# Designing a minibinder against a Paraburkholderia DUF1488 family protein

How can a helical binder cover a surface that mixes greasy side chains with charges and hydrogen-bonding groups? This site on a DUF1488 family protein from Paraburkholderia offers methionine, tyrosine, arginines, hydroxyls and open backbone. Covering nonpolar atoms is generally favorable, but polar groups that lose their water need new partners.

Target sequence: MQDAFDIADPRDDDRGGYLNFTIHDGTATIPGRISASAMRILMDATNYSPVEVFQANKMRIRSAAYKSRRQNPTLAMVMLGTVDFS

Starting binder, 92 residues: MSKLERMLKKILKFLIKMGKKKVAKKMYKNVKEIYKEKKKQLERFTPEEIAELLEVEIKEAFEEAGEEKKEDIEKAIKELRKILKEEEKAAA

The structures here are computed models, so every effect on binding is a prediction rather than a measurement. Mutations are always in the binder, and each trial is compared with the current lead, initially the starting design.

## The middle of helix 3

Problem 1. What does E49Q/L53V do in helix 3?

Solution. Computed binding goes down sharply, and the variant cannot be placed reliably. In the lead, binder E49 hydrogen-bonds to target S35 and T82, while binder L53 rests against target Y18 and M79. Glutamine replaces one accepting oxygen with a donor group, and valine has less reach. Either could be responsible.

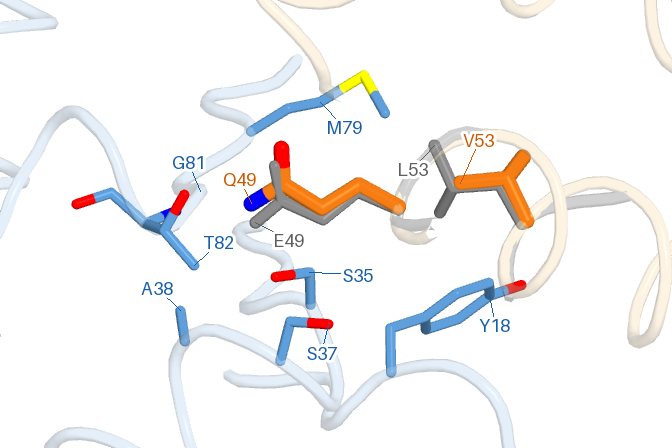
E49Q/L53V overlaid on the lead's pose near target Y18, S35, M79 and T82, with old side chains gray, new ones orange and target residues blue. Each close-up shows one of several predicted models, with close polar atoms joined by dashes; the text counts only contacts that most of the models share.

Problem 2. How does E52S/E57D, which shortens two glutamates, fare?

Solution. It comes out far behind in the prediction, with no dependable pose. Binder E52 forms a salt bridge with target R40 and hydrogen bonds with target A36 and S37, whereas binder E57 only grazes target Y18 and R33. Short, neutral serine at 52 is the likelier culprit.

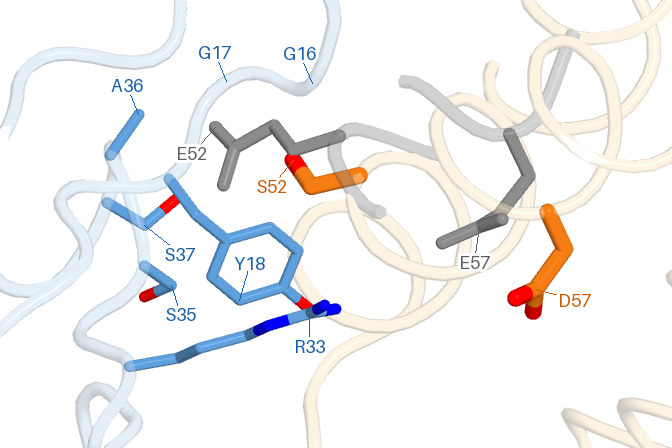
E52S/E57D near target Y18, R33, A36 and S37.

Problem 3. What follows from the ring-bearing side chains of Y35W/E52H/E57W?

Solution. They are expected to hurt badly, leaving the binder's position uncertain. Binder Y35 gives up the hydroxyl suited to its hydrogen bond with target R33, and position 52 loses the charge that pairs with target R40. The tryptophans may also crowd the interface.

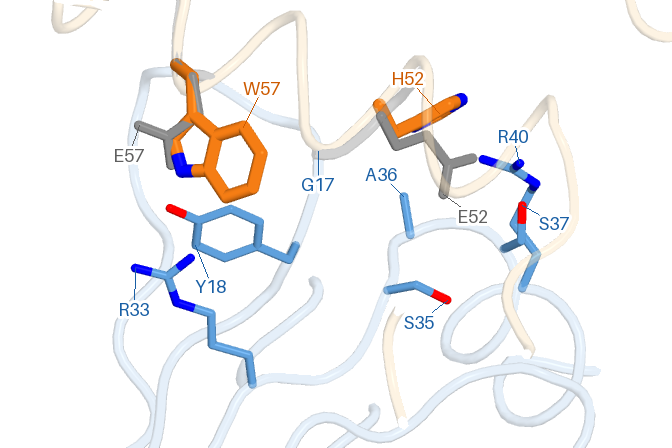
E52H/E57W overlaid on the lead's pose beside target Y18, R33, S37 and R40.

## Helix 2, the loop and their neighbors

Problem 4. What happens with I16E/Q41E/E48K, one mutation per helix?

Solution. Computed binding goes down, and no trustworthy complex emerges. Binder Q41 lies against target L75 and hydrogen-bonds to the target's M79 backbone, where a charge may fit poorly. E48K turns a salt bridge with target R40 into a likely repulsion. Binder I16 makes no steady target contact, so I16E might act through the fold.

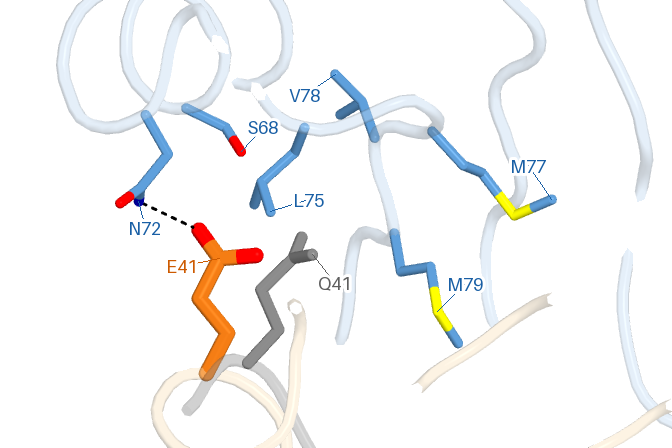
Q41E beside target L75, M77, V78 and M79.

Problem 5. Where does K38M/F45K/E63D land?

Solution. It lands far behind in the prediction, without a settled pose. Binder F45, in the loop after helix 2, covers target M79, L80 and G81, a stretch that probably suits a ring better than a charge. Binder K38's contacts with target M77 and M79 and binder E63's salt bridge with target R15 are also at stake, so blame cannot be assigned.

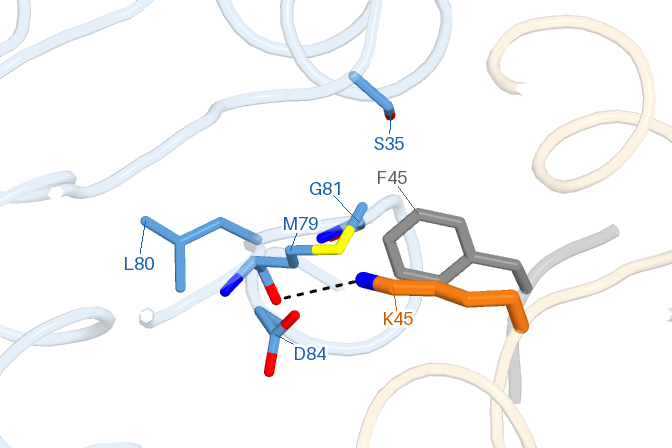
F45K next to target M79, L80 and G81.

## Along helix 3

Problem 6. What is the effect of E49D/A65V?

Solution. The pair is expected to hurt, and its placement is unreliable. Aspartate keeps the charge of binder E49 but is one carbon shorter, so it may fall short of target S35 and T82. Binder A65 has no steady target contact, though branched valine could strain its helix.

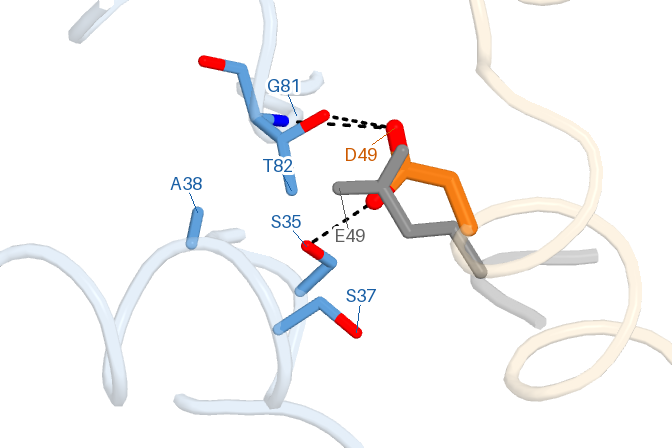
E49D near target S35, S37 and T82.

Problem 7. How does E49R/L53A compare with the lead?

Solution. Computed binding goes down steeply, with no convincing pose. Arginine puts a large hydrogen-bond donor where binder E49 accepts bonds from target S35 and T82. Alanine meanwhile removes most of the side chain that meets target Y18 and M79. Both plausibly contribute.

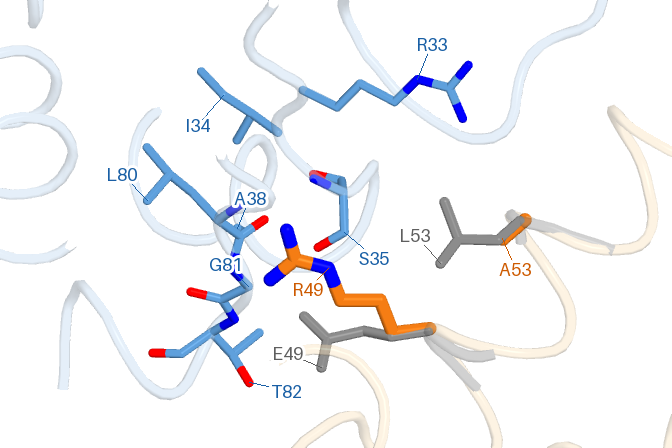
E49R/L53A overlaid on the lead's pose near target R33, S35 and T82.

Problem 8. What does K59L/E63I, two nonpolar substitutions, do?

Solution. It is expected to hurt greatly, and the model no longer settles on a complex. Binder K59 hydrogen-bonds to the backbone of target R15, and binder E63 pairs with that arginine's charge. Neither new side chain can make those bonds, which probably explains the drop.

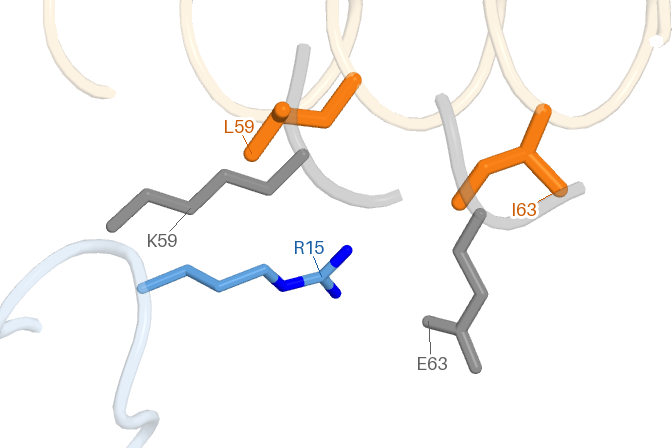
K59L/E63I beside target R15.

Problem 9. What does L53K do alone?

Solution. This single mutation comes out far behind in the prediction, its pose in doubt. Binder L53 sits against target Y18 and M79, close to target R33. A long, positive side chain there probably pays for both partial burial and repulsion from the arginine.

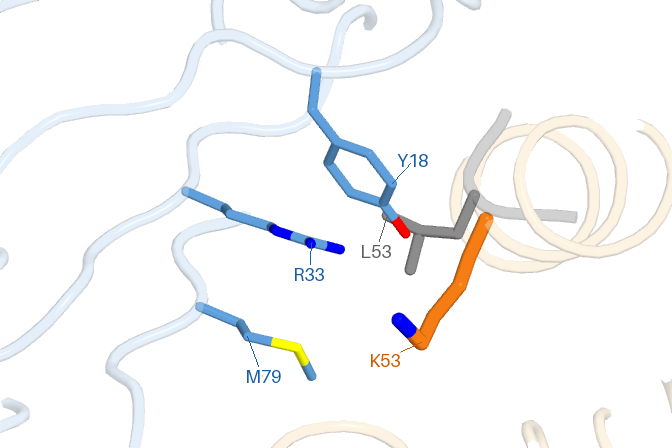
L53K among target Y18, R33 and M79.

## The methionine patch and the tyrosine

Problem 10. How does K38R in helix 2 fare?

Solution. Computed binding goes up, and this variant becomes the current lead. Binder R38 touches target M77 and M79, just as lysine does. Its flat tip may cover the methionines better, but the contacts themselves do not explain the gain.

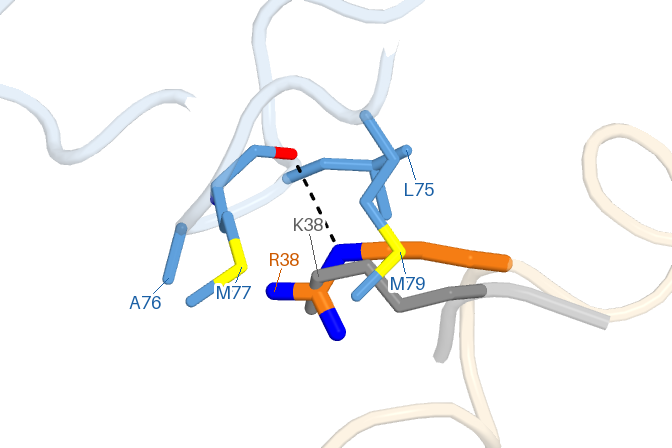
K38R beside target M77 and M79.

Problem 11. What comes of F45M/T46D/E63D?

Solution. The set is expected to hurt severely and yields no reliable pose. Methionine is nonpolar but lacks the flat face that binder F45 lays over target M79, L80 and G81. Binder T46 only brushes target T82, while a shorter acid at 63 may struggle to reach target R15. Their shares cannot be separated.

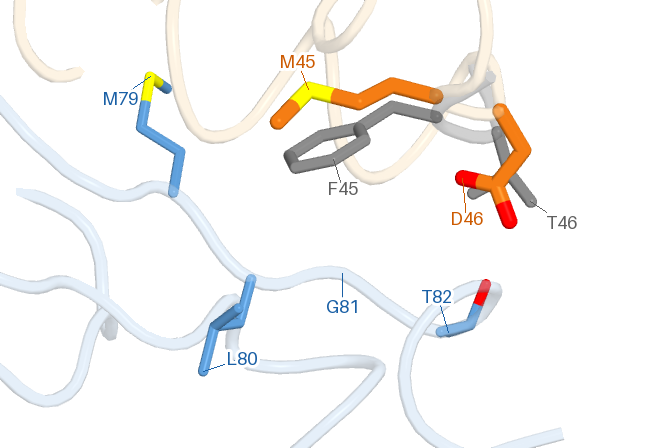
F45M/T46D near target M79, L80, G81 and T82.

Problem 12. What does the larger side chain of V56F do in helix 3?

Solution. It comes out behind in the prediction. The ring keeps valine's contacts with target R15 and Y18 and adds target D13 and G16, but binder E52 loses its packing against target G17 and S37. The bulk seems to gain contact locally by disturbing a neighbor.

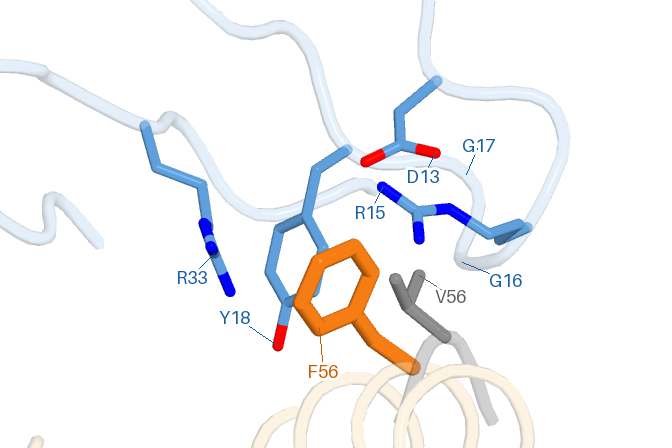
V56F among target D13, R15, G16 and Y18.

Problem 13. What happens with two asparagines, R38N/L53N?

Solution. Computed binding goes up, so both are carried forward in the new lead. Binder N38 still touches target M79 and now hydrogen-bonds to the target's M77 backbone. Binder N53 keeps leucine's contact with target Y18 and adds a hydrogen bond to target R33. Unlike lysine, a compact neutral amide can partner that arginine, although neither mutation earns the credit alone.

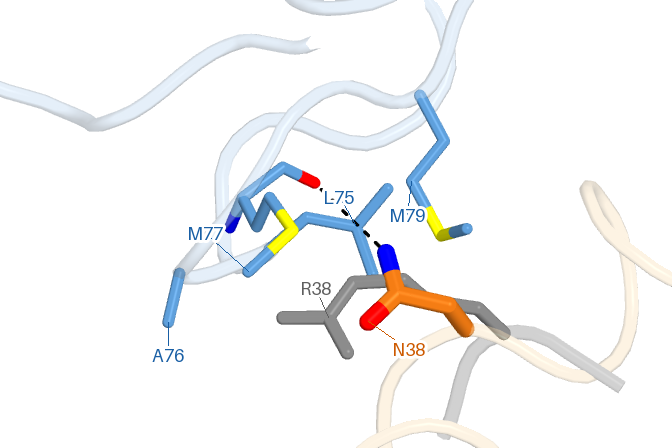
R38N beside target M77 and M79.

## Around the target's hydroxyls and arginine loop

Problem 14. How does F45M/E49Q/E63D fare, with each residue swapped for a chemical relative?

Solution. The prediction puts it far behind, with no credible placement. The mutations alter the ring over target M79, the carboxylate at target S35 and T82, and the reach toward target R15. Similar chemistry may not be enough when shape and length matter.

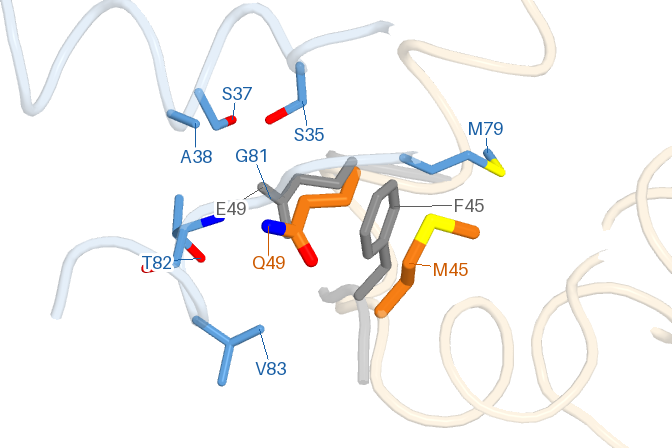
E49Q/F45M overlaid on the lead's pose near target S35, M79, G81 and T82.

Problem 15. What does E60A do in helix 3?

Solution. Computed binding stays about level, and the lead is unchanged. In the current lead, binder E60 forms a salt bridge with target R15, which alanine scarcely reaches. That bridge appears dispensable, perhaps because binder E63 also pairs with this arginine.

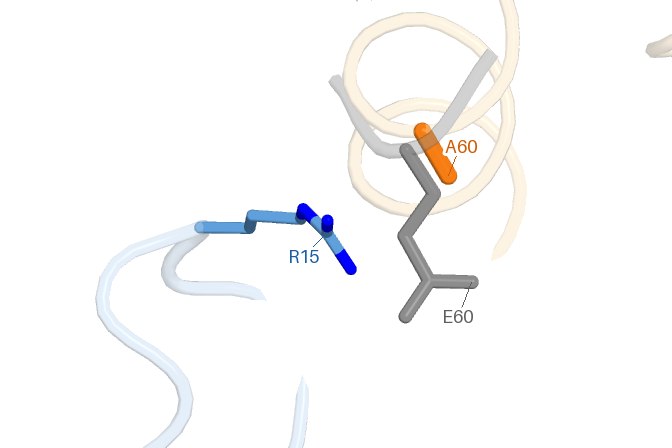
E60A beside target R15.

Problem 16. What follows from E33K/E55Q/E60V, which removes three acids?

Solution. The combination is expected to help and becomes the current lead. Binder Q55 hydrogen-bonds to the backbone of target R15, which glutamate only skims; an amide can donate a bond where a carboxylate cannot. Binder V60 trades the salt bridge for packing against that arginine. Binder position 33 has no steady target contact either way, and binder N38 loses its bond to target M77. The gain belongs to the set.

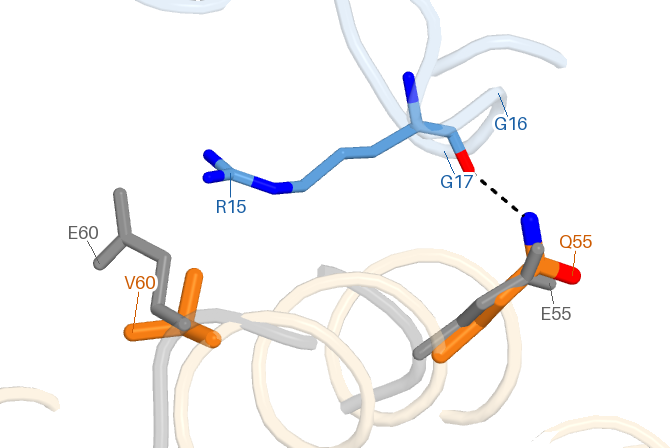
E55Q/E60V near target R15, G16 and G17.

Problem 17. Where does E37K/E49Q/E63D land?

Solution. Computed binding goes down heavily, and the pose becomes uncertain. Binder E37 has only a glancing contact with target L75. The likelier causes are the altered hydrogen bonding to target S35 and T82 and the shorter acid facing target R15.

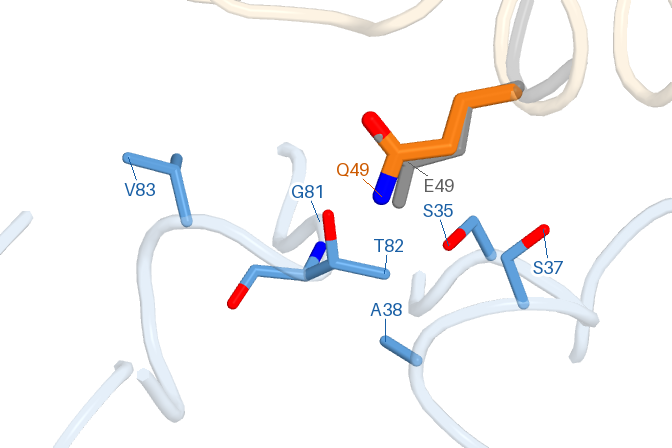
E49Q overlaid on the lead's pose near target S35, S37 and T82.

Problem 18. What does N38D/E49Q do, swapping amide for acid and acid for amide?

Solution. It comes out far behind in the prediction, again without a dependable complex. Binder D38 would bring a negative charge against nonpolar target M79, while binder Q49 removes the one at target S35 and T82. Every variant that replaces E49 falls behind, though none changes it alone.

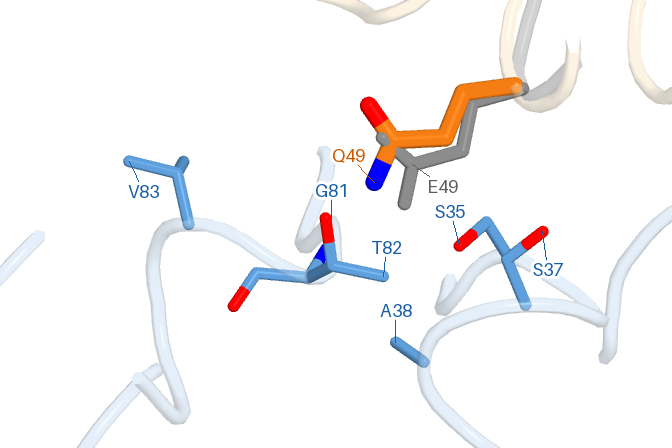
E49Q overlaid on the lead's pose beside target S35, G81 and T82.

## What this target asks of a binder

The best design is the lead from trial 16, carrying E33K/K38N/L53N/E55Q/E60V relative to the start. Its predicted binding is far better than the starting design's, and its interface is modeled with confidence.

Final binder: MSKLERMLKKILKFLIKMGKKKVAKKMYKNVKKIYKENKKQLERFTPEEIAENLQVEIKVAFEEAGEEKKEDIEKAIKELRKILKEEEKAAA

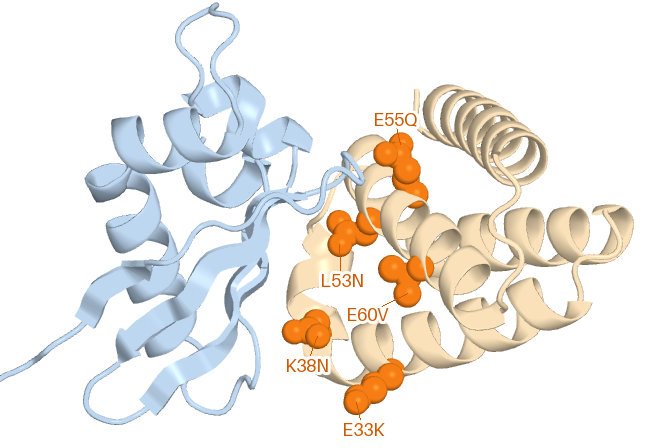
The final complex, with the target pale blue, the binder pale orange and side chains that differ from the start as orange spheres.

The predictions favor covering target M79 with binder I34, N38, Q41, L42 and F45, keeping an aromatic ring at 45 and an amide at 41 for the target's backbone. They also favor full-length glutamates at binder 49, for target S35 and T82, at 52, for target S37 and R40, and at 48, for R40 again. Most of this evidence comes from grouped mutations.

At binder 53, they favor a compact, neutral side chain that touches target Y18 and can hydrogen-bond to target R33. Around target R15, the favored arrangement is binder Q55 and K59 bonding to the backbone, valines at 56 and 60 for packing, and E63 for the salt bridge; position 60 needs no charge.

The predictions argue most directly against lysine at binder 53 and phenylalanine at 56. With less certainty, they also argue against shortening or neutralizing the glutamates at 49, 52 and 63, or removing the ring at 45.